The site on pyridoxamine 5-phosphate oxidase poses a problem of mixed chemistry. A helical stretch presents proline and aromatic rings among charged side chains, and nearby loops and a strand add more nonpolar surface. A nanobody has to cover the greasy parts without burying a charge that has no partner.

The target sequence is: MALTLQERQEFLAQPHIGALAVAVGSDRAPLNVPIWYQYSPGGELWVTTGAESRKVRALEGAGRFSLMVQTVEPRVRYVTAEGAVLRIEPATEAMLHEMAARYLPADKVEPYLKFAESLGPQVAVFMRPEQWLSADMGAA

The starting nanobody is: QVQLQESGGGLVQAGGSLRLSCVASGRSVSDDFMVWFRQAPGKERKFVAAILGTTPAYAESVKGRFTISRDNAKNTVHLQMNSLKPEDTAVYYCHSYNLLSLEDYWGKGTQVTVSS

The predicted pose of the binder on its target:
């Protein structure tokens, strides 16, 4: 069964591992990689990645991406959100902290952020979901 | 399941060196965020060194003295500890964390004691 808009937004707001998909050219399959993301219901979705990454080059070229999240327990469910890239900005320390705290236990955040200082410049890529695809396929 | 086993701890004089090893079993940890923590008696557990891929990070208190490395062929992470100080006395724990599955595992720890 399809999810309601509120159910899609609430599911996407939970820290699932996203599958990022972005077009990379007419003769290549899309770039499709796992990624951490942040989202609040009704708001923008954003991801962080290296400023010089393949992901950023693809996002700049395509101007759009989709992100799918799923569970297999306790219910088999997925949500995909798609939209235009709104902006690409330097990632702030606060944004990197927020992302780490979303996915990591509290005692792992400091070592991760210290590691992240070694990765070179990071950017945040923003999208407001325009198109949705979803299904709840029942209990696992 | 991942199991982590630390080794290489012991008693050493200040200024000396030790090499800790953390051997993982159950699956490869080559893609995991590997972290060394330490905990002195009566204190909070603190981050020492971390590695993801080939990129290390260090707590300020150990930078320049400690080196983290990994040997993926042996599913092992090492901590080379040089210029040891009495303040480095602690139980050292290896921790693995997979950034995609969000699963974590702790080793049982190895005691390092640095005497004056």
């Amino acid at each position: 069964m399809a999810l309601t808009l509120q159910e899609r937004q609430e599911f996407l707001a939970q820290p699932h591992i996203g599958a990022l998909a972005v077009a990379v050219g007419s003769d290549r399959a899309p770039l499709n990689v796992p990624i951490w993301y942040q989202y609040s219901p009704g708001g923008e979705l954003w991801v962080t990645t290296g400023a010089e990454s393949r992901k950023v080059r693809a996002l700049e070229g395509a101007g759009r991406f989709s992100l799918m999240v799923q569970t297999v327990e306790p219910r088999v469910r997925y949500v995909t959100a798609e939209g235009a890239v709104l902006r690409i900005e330097p990632a702030t320390e606060a944004m990197l902290h927020e992302m780490a705290a979303r996915y990591l236990p509290a005692d792992k955040v400091e070592p991760y952020l210290k590691f992240a200082e070694s990765l070179g410049p990071q950017v945040a890529v923003f999208m407001r979901p325009e198109q949705w695809l979803s299904a709840d396929m029942g209990a696992a | 399941q991942v199991q982590l086993q630390e080794s290489g701890g012991g008693l050493v004089q200040a200024g000396g060196s030790l090499r800790l090893s953390c051997v993982a079993s159950g699956r490869s940890v080559s893609d995991d965020f590997m972290v060394w923590f330490r905990q002195a008696p009566g204190k909070e557990r603190k981050f020492v060194a971390a590695i993801l891929g080939t990129t290390p990070a260090y707590a300020e208190s150990v930078k320049g003295r400690f080196t983290i490395s990994r040997d993926n062929a042996k599913n092992t992470v090492h901590l080379q500890m040089n210029s040891l100080k009495p303040e480095d006395t602690a139980v050292y724990y290896c921790h693995s964390y997979n950034l995609l599955s969000l699963e974590d595992y702790w080793g049982k720890g190895t005691q390092v004691t640095v005497s004056s």

Residues are numbered sequentially along each chain, not by an antibody scheme. All structures and outcomes here are computed predictions, and none comes from an experiment. Each candidate is made from and compared with the incumbent, the best design so far, and every substitution is in the binder.

## Candidate 1: A57→Q

A57, in CDR2, lies against the target's K114 and F115. With glutamine here, the design is predicted to bind worse. No reliable pose emerges, but a longer, polar side chain may well lack room so close to the helix.

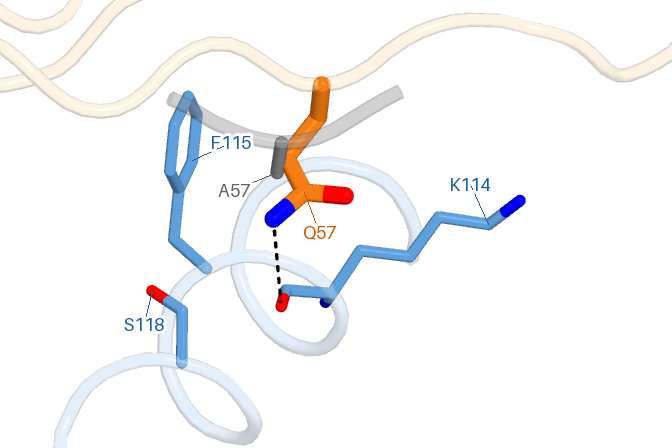
A57→Q beside K114, F115 and S118, with the old side chain gray, the new one orange and target residues blue. Throughout, dashed lines are the polar contacts of just the one model drawn; only those that persist from model to model count as bonds in the text.

## Candidate 2: F33→I

F33, in CDR1, touches the target's P111, Y112 and F115. Isoleucine makes the modelled interaction much weaker and leaves the pose uncertain. A short, branched side chain probably cannot replace the ring's flat face.

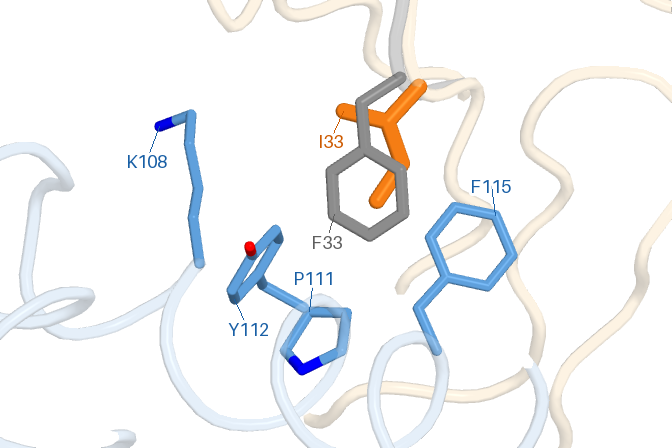
F33→I with target residues K108, P111, Y112 and F115.

## Candidate 3: H95→W

H95, in CDR3, rests against the target's K108. The tryptophan version is predicted to bind worse. It still reaches K108, but the binder's F47 loses the target's E110, suggesting that the larger ring shifts the fit.

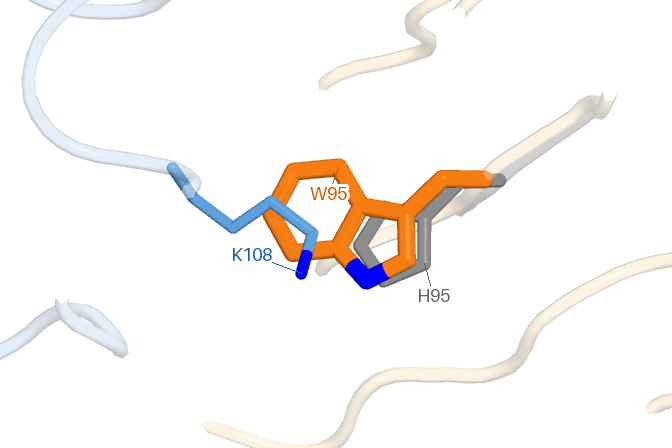
H95→W beside the target's K108.

## Candidate 4: F33→Y

This adds a hydroxyl to the ring that meets the target's P111, Y112 and F115. Predicted binding falls sharply, with no dependable pose. The hydroxyl may be crowded, or buried without a hydrogen-bond partner.

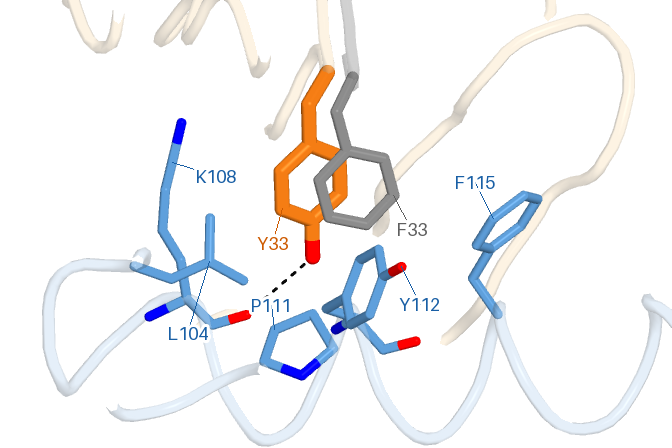
F33→Y with target residues L104, K108, P111, Y112 and F115.

## Candidate 5: Y58→W

Y58, in CDR2, only grazes the target's K114. Tryptophan leaves the modelled interaction about the same, so the incumbent stays. The new ring is equally peripheral, which probably explains the indifference.

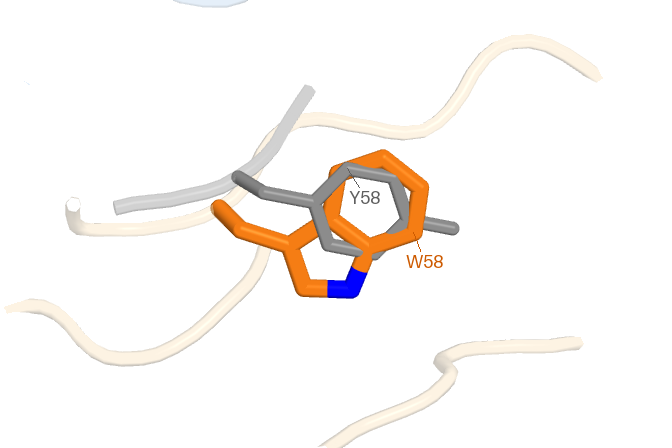
Y58→W, with no target residue close enough to draw.

## Candidate 6: A57→P and Y58→M

A57 contacts the target's K114 and F115, while Y58 just brushes K114. The double substitution is predicted to bind far worse and gives no trustworthy pose. Proline could distort the CDR2 backbone, but its effect cannot be separated from the methionine's.

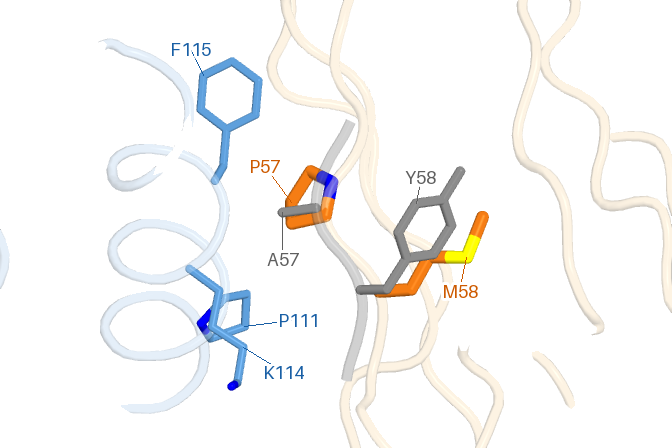
A57→P and Y58→M with target residues P111, K114 and F115.

## Candidate 7: L102→F

L102, in CDR3, touches the target's I17. With phenylalanine the modelled interaction gets stronger, and this becomes the incumbent. F102 keeps I17 and reaches the target's Y103, while the binder's L100 also picks up I17. The ring seems to cover this nonpolar patch more fully.

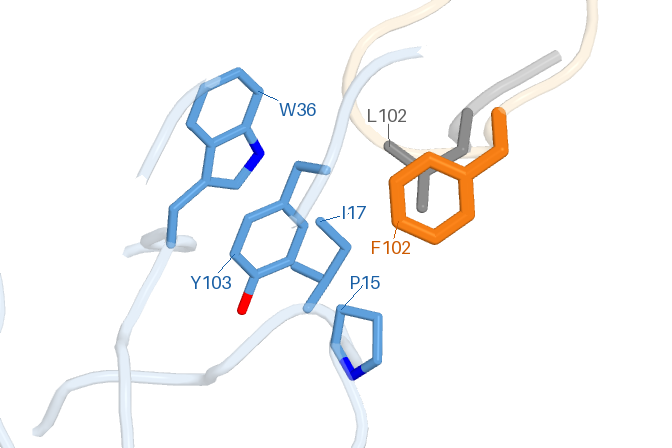
L102→F with target residues P15, I17, W36 and Y103.

## Candidate 8: F33→M

Methionine replaces the ring lying against the target's P111, Y112 and F115. The design is predicted to bind worse. Of those partners, M33 keeps only Y112. Elsewhere, the binder's Y97 gains the target's K108 as F37 loses it, and the binder's L99 reaches Y112. A flexible chain apparently fills the ring's space only in part.

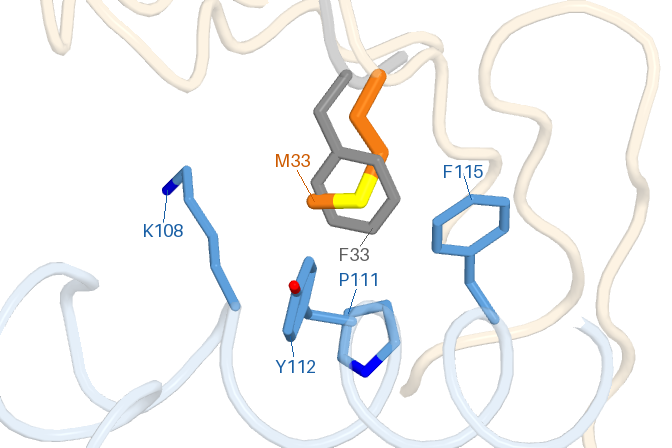
F33→M with target residues K108, P111, Y112 and F115.

## Candidate 9: L99→Y

L99, in CDR3, sits against the target's W36. Tyrosine weakens the modelled interaction greatly, and the complex has no convincing pose. The long, rigid side chain may not fit where leucine does.

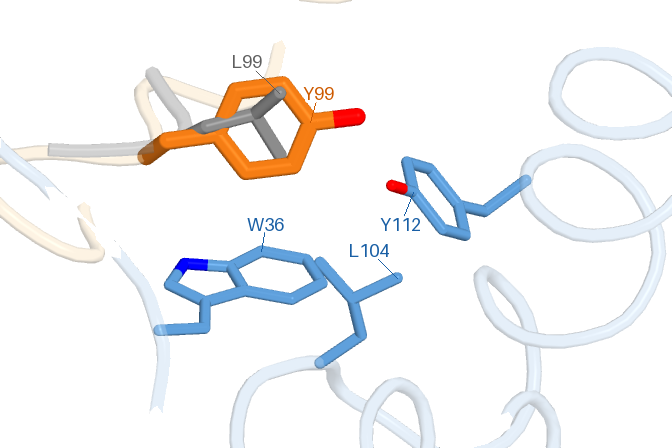
L99→Y with target residues W36, L104 and Y112.

## Candidate 10: F33→L

Leucine offers an aliphatic alternative to F33's contact with the target's P111, Y112 and F115. It is predicted to bind much worse, without a reliable pose. As with isoleucine, being hydrophobic does not appear to be enough.

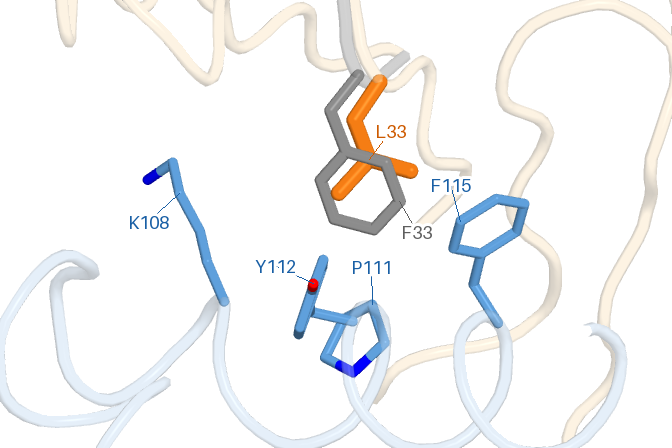
F33→L with target residues K108, P111, Y112 and F115.

## Candidate 11: L99→I

The leucine beside the target's W36 is exchanged for its isomer. The modelled interaction gets weaker. I99 still touches W36, so the contacts do not explain the loss, though branching nearer the backbone could spoil the fit.

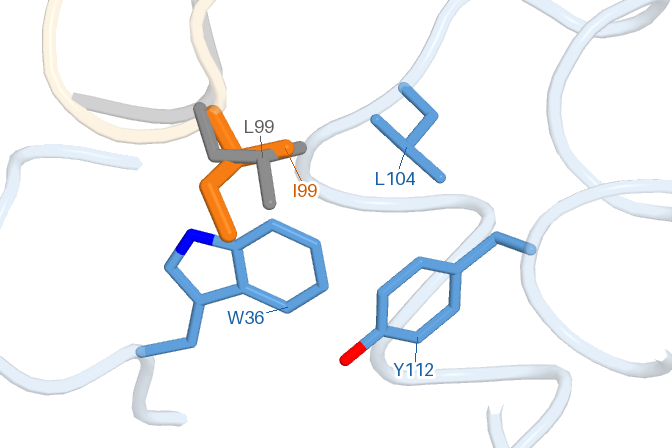
L99→I with target residues W36, L104 and Y112.

## Candidate 12: A50→Q

A50, in CDR2, makes only glancing contact with the target's P111. Glutamine brings a large drop in predicted binding and an unresolved pose. There is probably too little space here for a long, polar side chain.

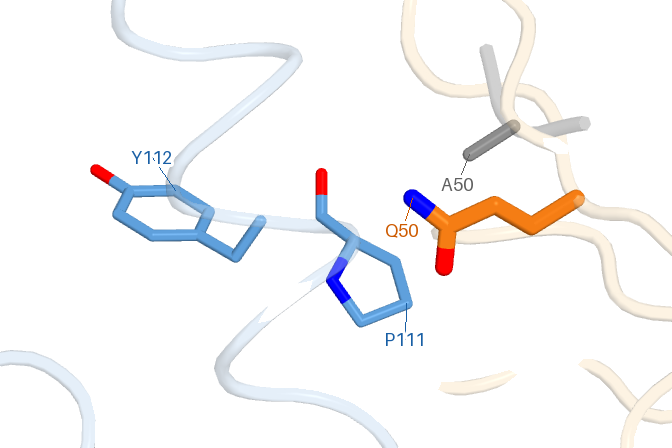
A50→Q with target residues P111 and Y112.

## Candidate 13: A50→V

Valine is a smaller, nonpolar enlargement of the alanine that skims the target's P111. This candidate is predicted to bind worse. V50 does contact P111, and at the target's K108 the binder gains a Y97 contact and a D104 salt bridge while losing F37. Added contacts need not mean a better fit, and even modest bulk may displace the helix.

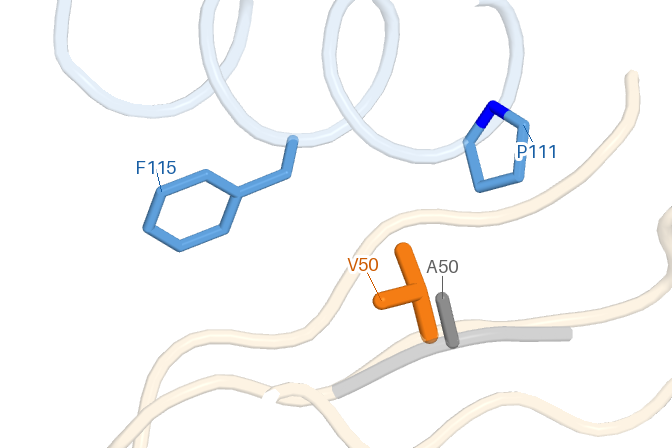
A50→V with target residues P111 and F115.

## Candidate 14: L52→I

L52, in CDR2, leans on the target's F115. Isoleucine gives a weaker modelled interaction. It keeps F115 and adds the target's Y112, so the contacts offer no clear reason.

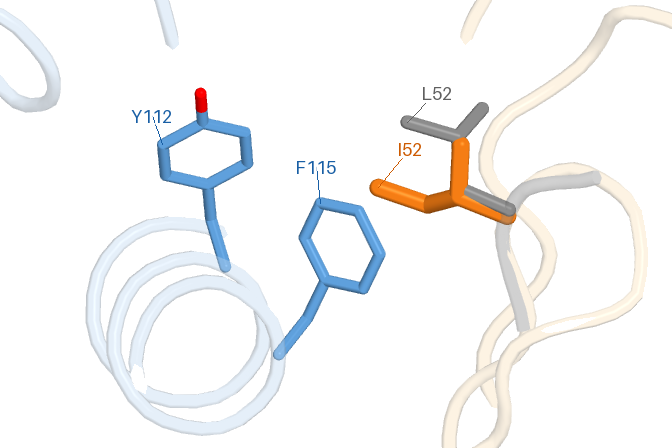
L52→I with target residues Y112 and F115.

## Candidate 15: V35→I and S101→T

V35, in CDR1, touches the target's P111, while S101, in CDR3, has no stable target contact. The pair is predicted to bind better, and both substitutions join F102 in the incumbent.

I35 stays on P111, and T101 still has no steady partner. The binder's Y97 gains the target's K108 but loses its hydrogen bond to the backbone of the target's Y103. The binder's L99 gains Y112, and F37 loses K108. Isoleucine may fit P111 more snugly, or threonine may steady the loop, but neither is tested alone.

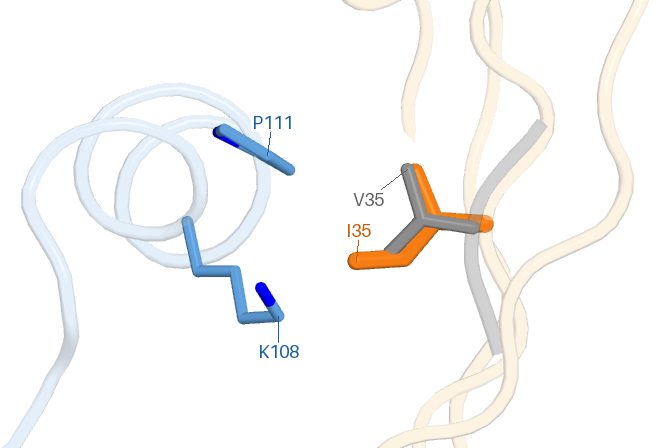
V35→I with target residues K108 and P111.

## Candidate 16: F33→Y and L52→D

F33 meets the target's P111, Y112 and F115, and L52 shares F115. Together these substitutions make the modelled interaction far weaker, with no credible pose. A carboxylate against an aromatic face is likely unfavorable, but F33→Y alone already caused a large loss, so aspartate's share is unknown.

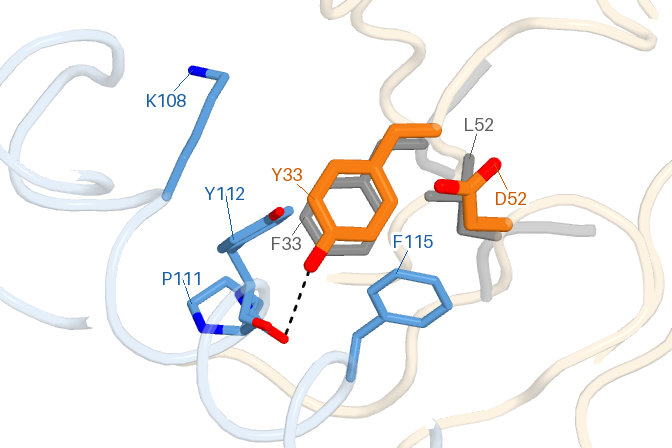
F33→Y and L52→D with target residues K108, P111, Y112 and F115.

## Candidate 17: Y97→L

Y97, in CDR3, now contacts the target's L104, P105 and K108. With leucine the design is predicted to bind far better and becomes the incumbent. L97 itself keeps only K108, but the binder's F37 regains that lysine and F102 reaches the target's L104. Removing a bulky ring, which had already lost its hydrogen bond, plausibly lets the neighbors settle closer.

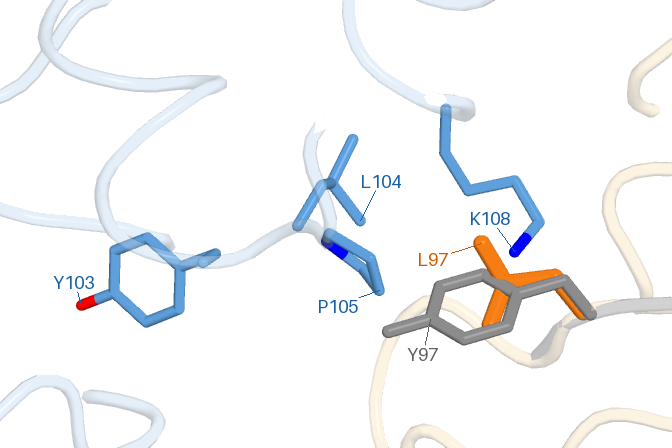
Y97→L with target residues Y103, L104, P105 and K108.

## Candidate 18: F33→W

Tryptophan enlarges the ring facing the target's P111, Y112 and F115. The modelled interaction gets much weaker. W33 keeps P111 and Y112 but misses F115, and the binder's I35, F47 and L99 lose P111, E110 and Y112, respectively. The indole seems to wedge the surfaces apart.

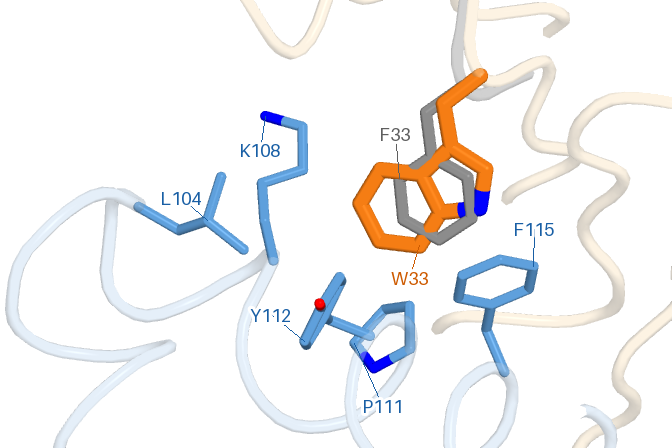
F33→W with target residues L104, K108, P111, Y112 and F115.

## The resulting design

Candidate 17 is the best overall, carrying V35→I, Y97→L, S101→T and L102→F. It is predicted to bind far better than the start, with a confidently modelled interface.

Its sequence is: QVQLQESGGGLVQAGGSLRLSCVASGRSVSDDFMIWFRQAPGKERKFVAAILGTTPAYAESVKGRFTISRDNAKNTVHLQMNSLKPEDTAVYYCHSLNLLTFEDYWGKGTQVTVSS

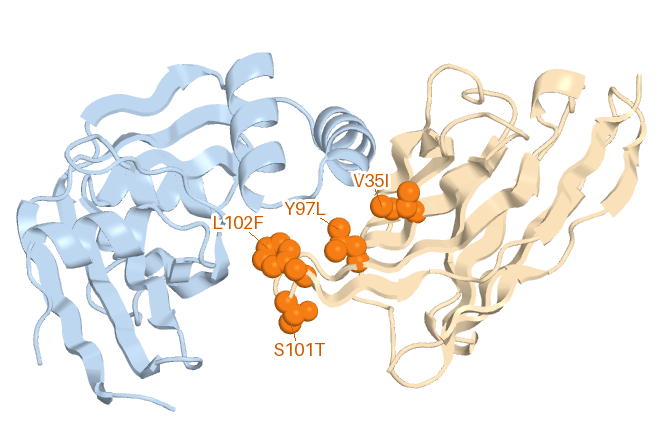
The final complex, with the target pale blue, the binder pale orange and side chains that differ from the start as orange spheres.

## What this target wants

The predictions favor a closely fitted, mostly nonpolar surface over the target's P111, Y112 and F115. At its center they favor phenylalanine at binder position 33, where every replacement tried does worse. Around it they favor small alanines at 50 and 57 and leucine at 52, along with isoleucine at 35, though only as tested with T101.

In CDR3 they favor phenylalanine at 102, covering the target's I17, Y103 and L104. They also favor leucine at 99 against W36 and Y112, and leucine at 97 and histidine at 95 beside K108.

Polar contacts complete the modelled interface: a salt bridge from the binder's E60 to K114, and hydrogen bonds from H95 to K108, the L99 backbone to W36 and the P56 backbone to S118. Their individual value is untested, as is that of the framework contacts from F37 and F47.

The predictions argue against added bulk at binder positions 33, 50, 57, 95 and 99, and against swapping leucine for isoleucine at 52 or 99. Matching shape appears to matter more here than adding contacts.